The target is a bacterial protein-glutamate methylesterase, an enzyme of chemotaxis signalling.

Target sequence: MGEVLEKIGAATLRRLPVLIVQHMPPIFTAVFAEHMGSRVGLPSGEGKADEPLQPGRIYVAPGGRHMGLVAGPGREPVIRLDDGPPVNFCRPAVDVLFKDAAAIFGSATVSVILTGMGSDGTHGARALVDAGGPVLAQDEATSTVWGMPGSVAKAGLAQAVLPLPEIGPALRSLITGQPA

Starting nanobody: DVQLVESGGGLVQAGGSLRLSCAASGFTFSEDFMYWGRQAPGKGREWVSGIDLGLGLAAYASSVKGRFTISRDNAKNTLYLQMNNLKPEDTALYYCVKLDGSYYYYGDIDSPFYYWGQGTQVTVSS

In silico complex, binder last:
Amino acid sequence: MGEVLEKIGAATLRRLPVLIVQHMPPIFTAVFAEHMGSRVGLPSGEGKADEPLQPGRIYVAPGGRHMGLVAGPGREPVIRLDDGPPVNFCRPAVDVLFKDAAAIFGSATVSVILTGMGSDGTHGARALVDAGGPVLAQDEATSTVWGMPGSVAKAGLAQAVLPLPEIGPALRSLITGQPA
Amino acid sequence: DVQLVESGGGLVQAGGSLRLSCAASGFTFSEDFMYWGRQAPGKGREWVSGIDLGLGLAAYASSVKGRFTISRDNAKNTLYLQMNNLKPEDTALYYCVKLDGSYYYYGDIDSPFYYWGQGTQVTVSS
């Protein structure tokens, strides 16, 4: 995760909000958010209910809760937190975030599925692809576990399946419209 | 078999200190997350502290931050919890906990995918 964000770079990341679901134990998500922010030089924290999205800020799903998005009073995107049951045996789950991101941002999303066990993220990736948002997946050779990115790739939902070192540059290119 | 054996509990006066130990076996210690959980009388279980053994990151519940320190000795496969400035509300059965690496599930403290030790009692008198 941190390597990808570092290779995109803070200047590029300041153009948009960054939303992260990491399957981590719940007491770590705040520390993980602070660590990512320090590595990249951007403000970072766990998402808070009804918090408006700001460009150049990192939002990490709080452990033990689902993080999604909803249109706020001025139709601005805000964080939604949900205590519903696990999705794909996970809470937070990628599918919850990705489905809401597709509904709120449509083709303005850029997303990636990195190494992880299971298939969380595949249904959400389908929603993003259907809305015109590009989805990237980590390749088998660089994945510790090629479960989640493998599920997305095998479903034909990944615009590219890339080794980990190439993901940051590819995301940067998609965000900026410039060649990697 | 995964085995987690806690020790070091006892009776202590408020403001005192205790150091808990967890002897771990049956898995690759340095590649996991490990935690301390606790359960006070009549209360549900709660997370106290955790450590990402791969990244070396430690985290604490807000109620214990600044007073408790989690640490490890990888050569001895042992997890520690140093508890300082103890308060009566810290009275609980304290457990060493790990996630079973065969499962994908995080978040719920009562999940069957966490392996819990037998616990060690900490009692803090006022």

The site combines a largely hydrophobic helical stretch of the target, from P26 to H35, with loops carrying H23 to P25, P86 to R91, M117 and T144. Numbering runs sequentially along each chain, with no antibody scheme, and every change is made in the nanobody. All structures and binding outcomes here are computed, not measured.

## Round 1: positions 33 and 35

In CDR1, F33 rests against the target's M24 and F28, and Y35 against its P25 and F28. Does F33→Y/Y35→I deserve priority?

Yes, predicted binding rises, and this becomes the working design. Y33 additionally reaches target P25, while I35 keeps the old contacts. A smaller neighbour may let the ring settle better, though neither change is tested alone.

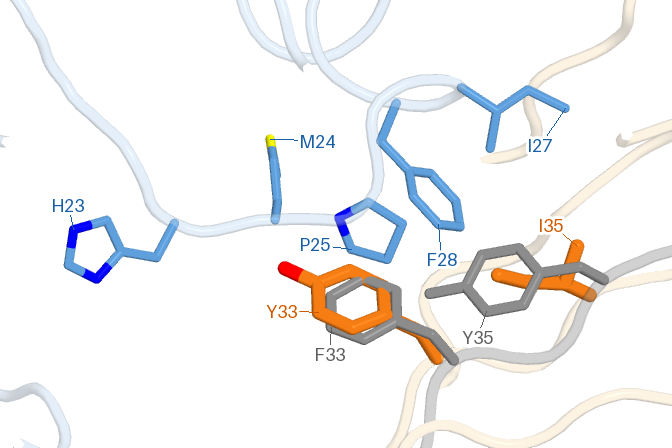
F33→Y/Y35→I beside target M24, P25 and F28, with old side chains gray, new ones orange and target residues blue. In every panel, a dashed line is a polar contact in that particular model; the text counts only contacts that most of the models share.

## Round 2: positions 33 and 57

Y33 covers target M24, P25 and F28, and L57 in CDR2 meets target H35. Is binding weaker or stronger with Y33→F/L57→F?

Weaker, the prediction says. F57 adds target V31, but F33 loses P25, and the binder's Y104 leaves target M117. The missing hydroxyl or the extra bulk could be responsible.

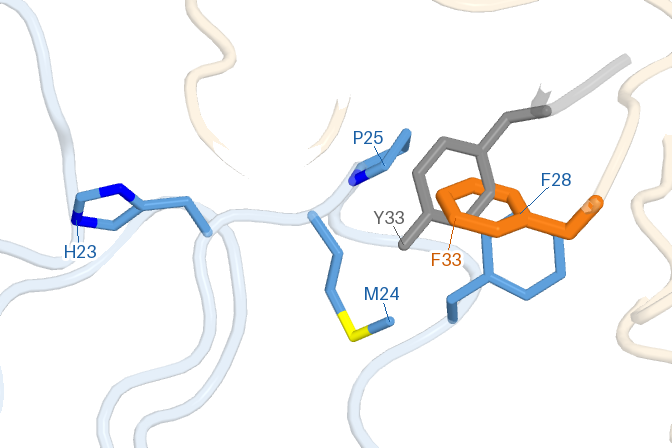
Y33→F near target M24, P25 and F28.

## Round 3: positions 103 and 106

In CDR3, Y103 grazes target M117, and Y106 lies against target H23, M24 and P25. Is Y103→S/Y106→D bad news?

No, predicted binding improves, and both changes are kept. D106 meets target P86 and forms a backbone hydrogen bond with R91. The binder's Y105 now covers target H23 to P25, though its D108 loses a salt bridge to target R91. Shedding two rings may let the loop reseat.

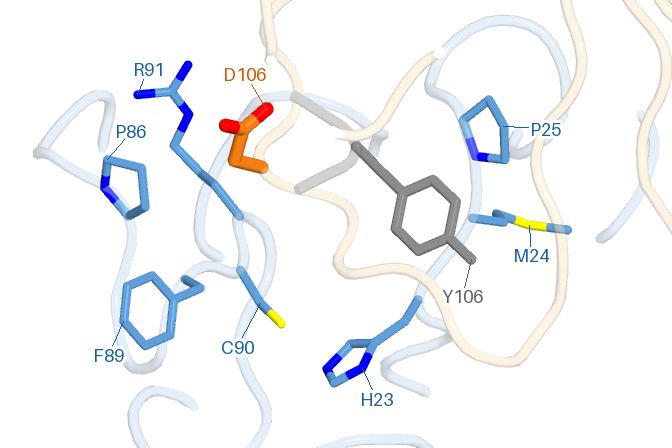
Y106→D among target H23 to P25, P86 and R91.

## Round 4: positions 57 and 105

L57 touches target H35, while Y105 covers target H23 to P25 and pairs backbones with R91. What does L57→Q/Y105→P do to affinity?

Predicted affinity drops sharply, and the model finds no reliable placement for the binder. Proline lacks both the ring of tyrosine and a backbone NH, and glutamine makes a greasy contact polar. Either could hurt.

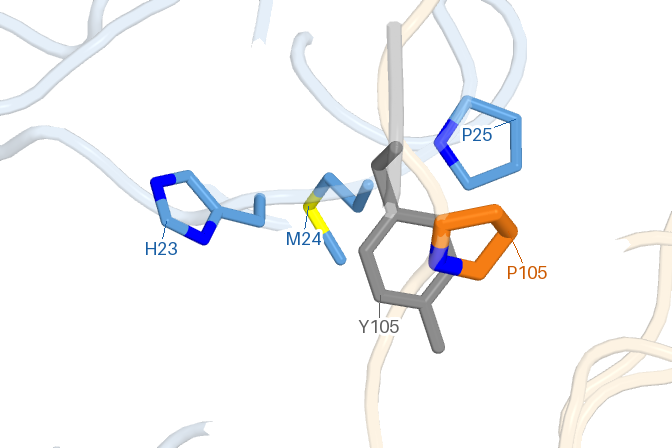
Y105→P beside target H23, M24 and P25.

## Round 5: positions 57 and 107

L57 leans on target H35, and G107 skims target P26, G64 and R91. Would L57→I/G107→H tighten or loosen the grip?

Probably neither, by the prediction, so the working design stands. I57 touches target V31 and H35, and H107 covers target H23 to P25. The binder's Y104 and Y105 lose some contacts and Y105 gains others, so the trades may cancel.

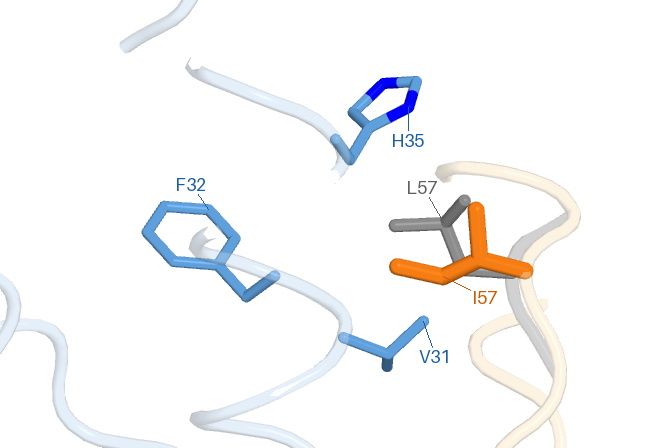
L57→I near target V31, F32 and H35.

## Round 6: positions 57 and 113

L57 contacts target H35, and F113 in CDR3 only brushes target F89. Would L57→V/F113→P make a poorer binder?

Yes, a far poorer one in the model, with no trustworthy bound arrangement. Valine shortens the reach toward the helix, and proline may distort the base of CDR3.

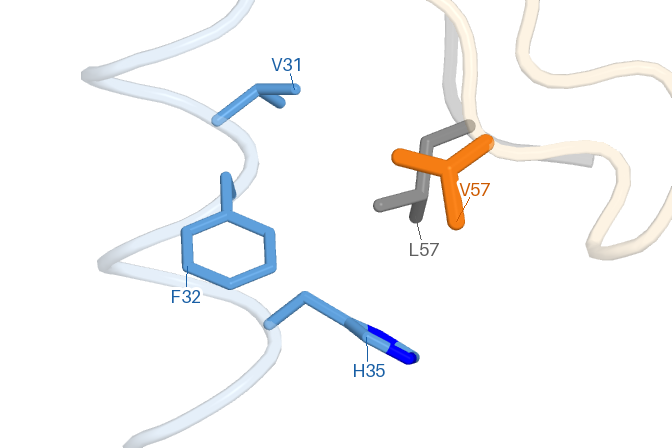
L57→V near target V31, F32 and H35.

## Round 7: positions 57 and 99

L57 sits against target H35, and L99 in CDR3 against target P25. Is L57→A/L99→F worth prioritizing?

No, predicted binding falls steeply. A57 hardly reaches the helix. F99 still meets target P25, but the binder's Y33 and I35 both lose it, suggesting that the larger ring crowds them out.

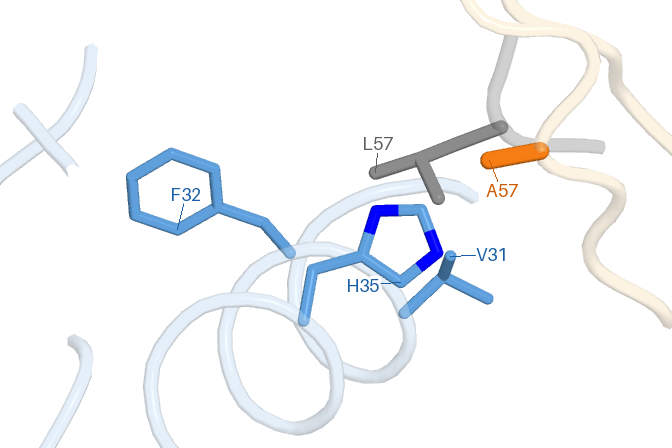
L57→A near target V31, F32 and H35.

## Round 8: positions 102 and 107

S102 lies at the edge of target M117, and G107 passes close to target P26, G64 and R91. Does S102→M/G107→Y bind more weakly or more strongly?

More weakly, as modelled. M102 finds no lasting partner. Y107 takes over target H23 to P25 from the binder's Y105, so it seems to displace a contact without adding one.

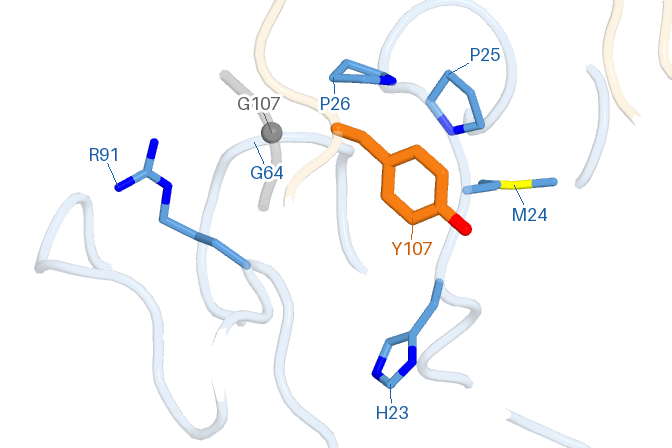
G107→Y among target H23 to P26, G64 and R91.

## Round 9: positions 58 and 104

A58 grazes target V31, and Y104 spans target F89, M117 and G118. Does A58→V/Y104→L spell trouble?

No, the predicted effect is neutral, and the pair is not kept. V58 stays peripheral, L104 retains only target M117, and the binder's D106 loses its hydrogen bond to target R91. The tyrosine appears less important than its contacts suggest.

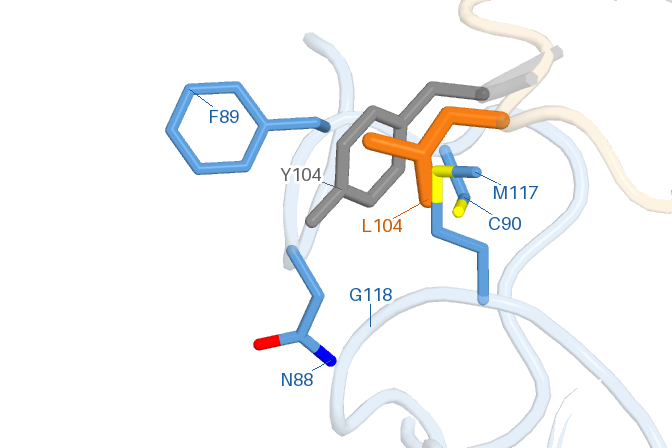
Y104→L near target F89, M117 and G118.

## Round 10: positions 105 and 106

Y105 covers target H23 to P25, D106 meets target P86, and both make backbone hydrogen bonds with target R91. How does Y105→W/D106→W affect affinity?

Computed affinity decreases greatly. Both tryptophans make only glancing contact, and the hydrogen bonds disappear. Two such large neighbours probably cannot fit here.

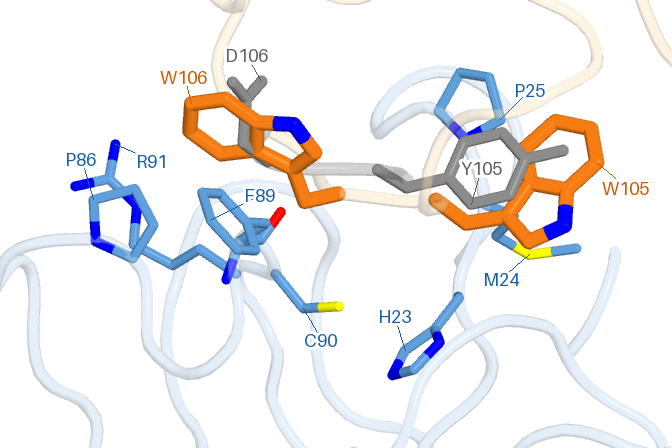
Y105→W/D106→W among target H23 to P25, P86, C90 and R91.

## Round 11: positions 104 and 106

Y104 lies across target F89, M117 and G118, while D106 engages target P86 and R91. Would Y104→S/D106→E firm up the hold or slacken it?

Neither is predicted, and the working design stays. S104 hydrogen-bonds to the backbone of target M117, and E106 touches target P86 and pairs backbones with F89. The binder's S102 also bonds to target M117. These polar links may offset the lost ring.

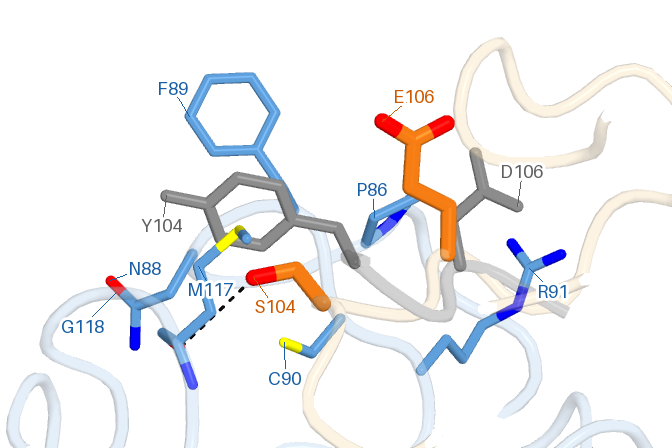
Y104→S/D106→E near target P86, F89, R91 and M117.

## Round 12: positions 104 and 107

Y104 contacts target F89, M117 and G118, and G107 skims target P26, G64 and R91. With Y104→S/G107→V, would binding be poorer?

No, it is predicted to be better, and both changes carry forward. V107 settles on target M24 and P25, the binder's Y105 moves to target F89 and C90, and its S102 reaches target T144. S104 contributes little contact. Valine plausibly fills one patch while Y105 takes the space Y104 vacates.

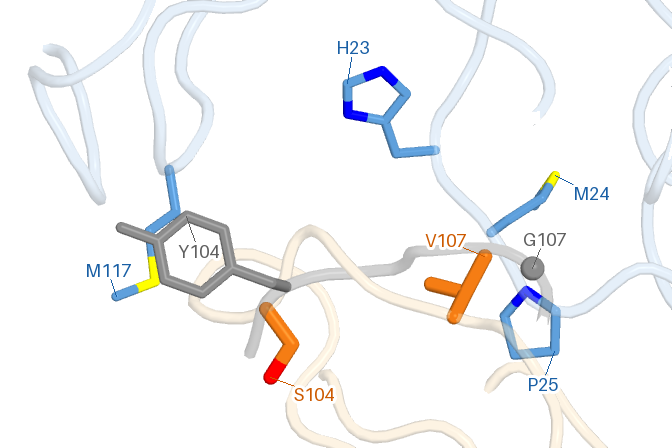
Y104→S/G107→V near target M24, P25 and M117, with the old binder laid onto the new pose.

## Round 13: positions 51 and 99

I51 in CDR2 brushes target F28, and L99 presses on target P25. Should I51→M/L99→D go to the front of the queue?

No, predicted binding is much weaker. M51 remains marginal, D99 holds no steady contact, and the binder's D52 and L55 lose target F28 and F32. A charge beside the nonpolar proline is the likelier cause.

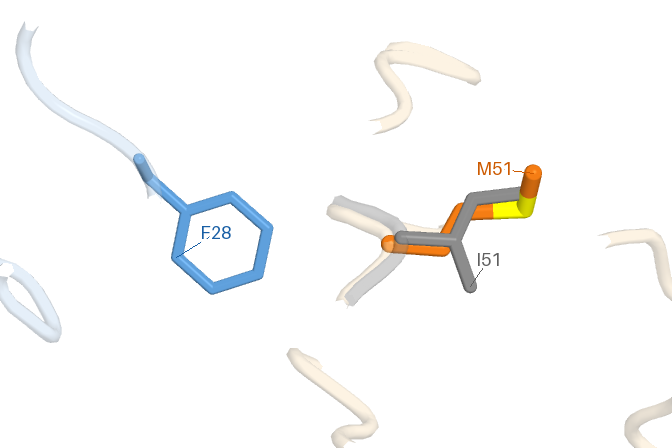
I51→M beside target F28.

## Round 14: positions 35 and 114

I35 touches target P25 and F28, and Y114 in CDR3 also meets that proline. Weaker or stronger with I35→L/Y114→V?

Far weaker, according to the model. L35 only grazes target I27 and F28, and V114 has no stable partner. The binder's D106 gains a salt bridge to target R91, which apparently cannot make up for the lost packing.

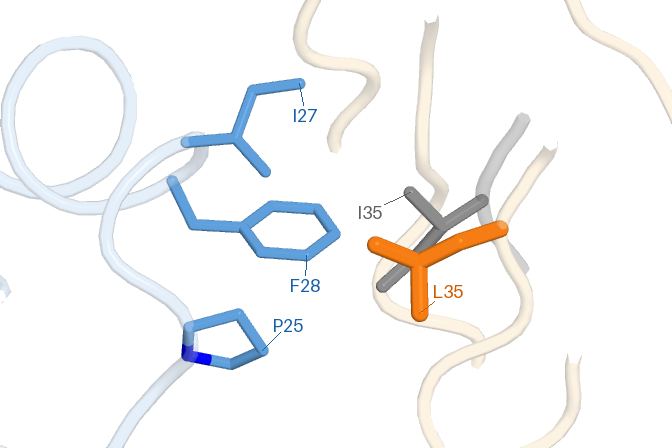
I35→L near target P25, I27 and F28.

## Round 15: positions 105 and 107

Y105 rests on target F89, C90 and M117, and V107 on target M24 and P25. Is Y105→I/V107→E bad for binding?

Yes, predicted binding suffers badly. I105 scarcely reaches target F89 and C90, and E107 touches P26 instead of valine's partners. Two nonpolar contacts give way together, which probably explains the fall.

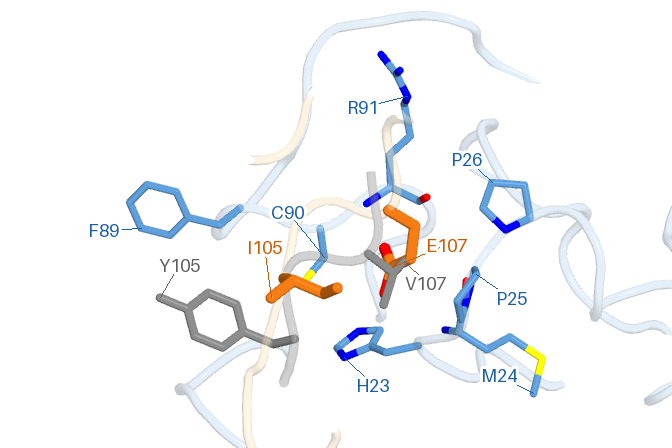
Y105→I/V107→E among target M24 to P26, F89 and C90.

## Round 16: positions 35 and 107

I35 meets target P25 and F28, and V107 covers target M24 and P25. What happens to affinity with I35→Y/V107→G, which restores both starting residues?

The predicted affinity decreases sharply, and the pose shifts. Y35 loses target F28, G107 makes only faint contact, and the binder's Y33 slips off target P25. This fits a need for compact branched side chains at one or both positions.

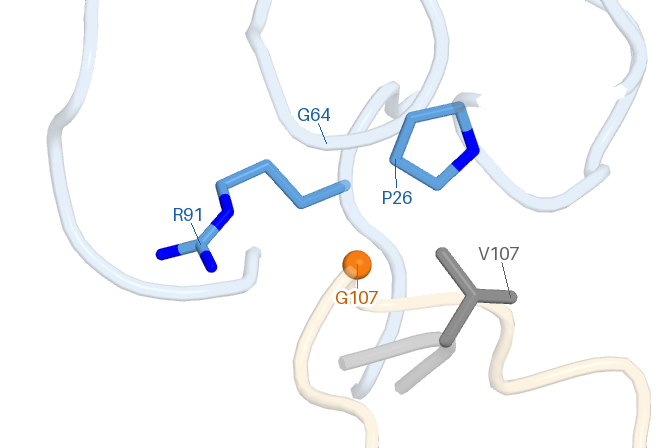
V107→G near target P26, G64 and R91, with the old binder laid onto the new pose.

## Round 17: positions 50 and 57

G50 in CDR2 lies just beside target I27 and F28, and L57 contacts target V31 and H35. Would G50→W/L57→E tighten the grip or loosen it?

It loosens greatly in the prediction, leaving no dependable pose. Tryptophan may collide with the helix, and glutamate brings charge to a largely hydrophobic face.

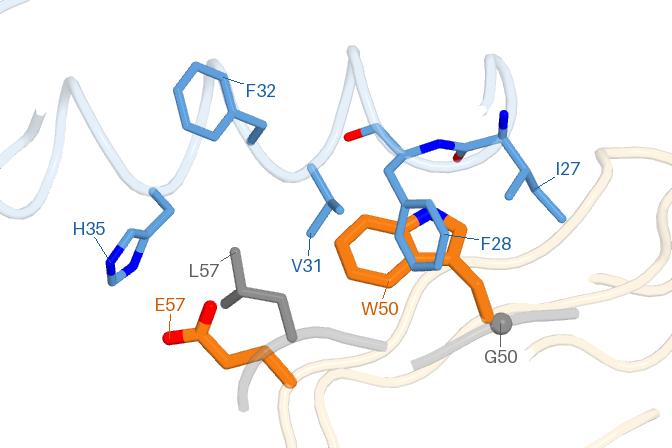
G50→W/L57→E near target I27, F28, V31 and H35, with the variant laid onto the earlier design's pose.

## Round 18: positions 51 and 103

I51 grazes target F28, and S103 skims target M117 and V145. Would I51→L/S103→N leave a poorer binder?

No, it is predicted to be about as good, and the pair is not adopted. N103 gains closer contact with target M117, the binder's S102 loses target T144, and L51 stays marginal. Both positions seem to tolerate modest swaps.

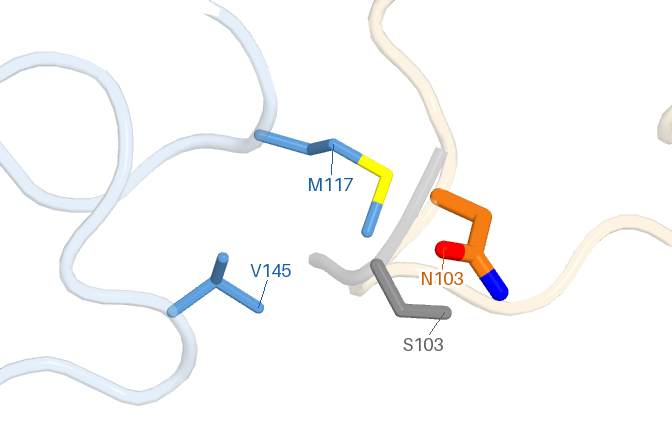
S103→N near target M117 and V145.

## What this target wants

The best design comes from round 12 and carries F33→Y/Y35→I/Y103→S/Y104→S/Y106→D/G107→V. It is predicted to bind far better than the start, with moderate confidence in the modelled interface.

Final sequence: DVQLVESGGGLVQAGGSLRLSCAASGFTFSEDYMIWGRQAPGKGREWVSGIDLGLGLAAYASSVKGRFTISRDNAKNTLYLQMNNLKPEDTALYYCVKLDGSSSYDVDIDSPFYYWGQGTQVTVSS

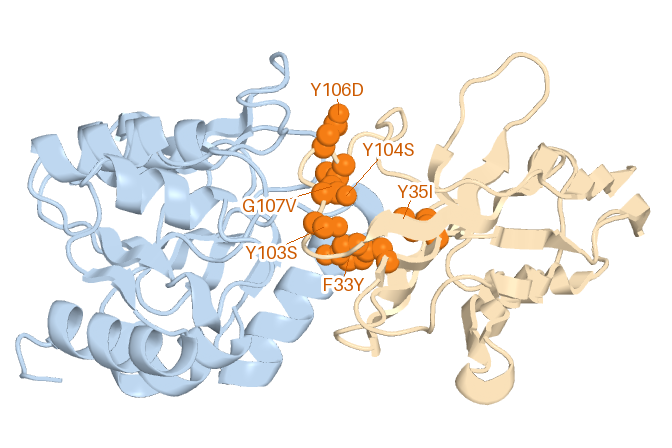
The final complex, with the target pale blue, the binder pale orange and the changed side chains as orange spheres.

The predictions favor close nonpolar packing around target M24, P25 and F28. The binder supplies it with tyrosines at 33 and 114 and aliphatic side chains in I35, L99 and V107. Along the target's helix, the binder's W47, D52, L55 and A59 add contact, and position 57 appears to suit leucine or isoleucine against target V31 and H35.

In CDR3, the models favor tyrosine at 105 against target F89, C90 and M117, with small polar neighbours at 103, 104 and 106. The binder's D108 forms a salt bridge with target R91.

Since changes always come in pairs, individual blame is uncertain. Still, the predictions argue against charge at binder positions 57, 99 and 107, large rings at 50, 99, 106 and 107, proline at 105 or 113, and shortening 57 or 114.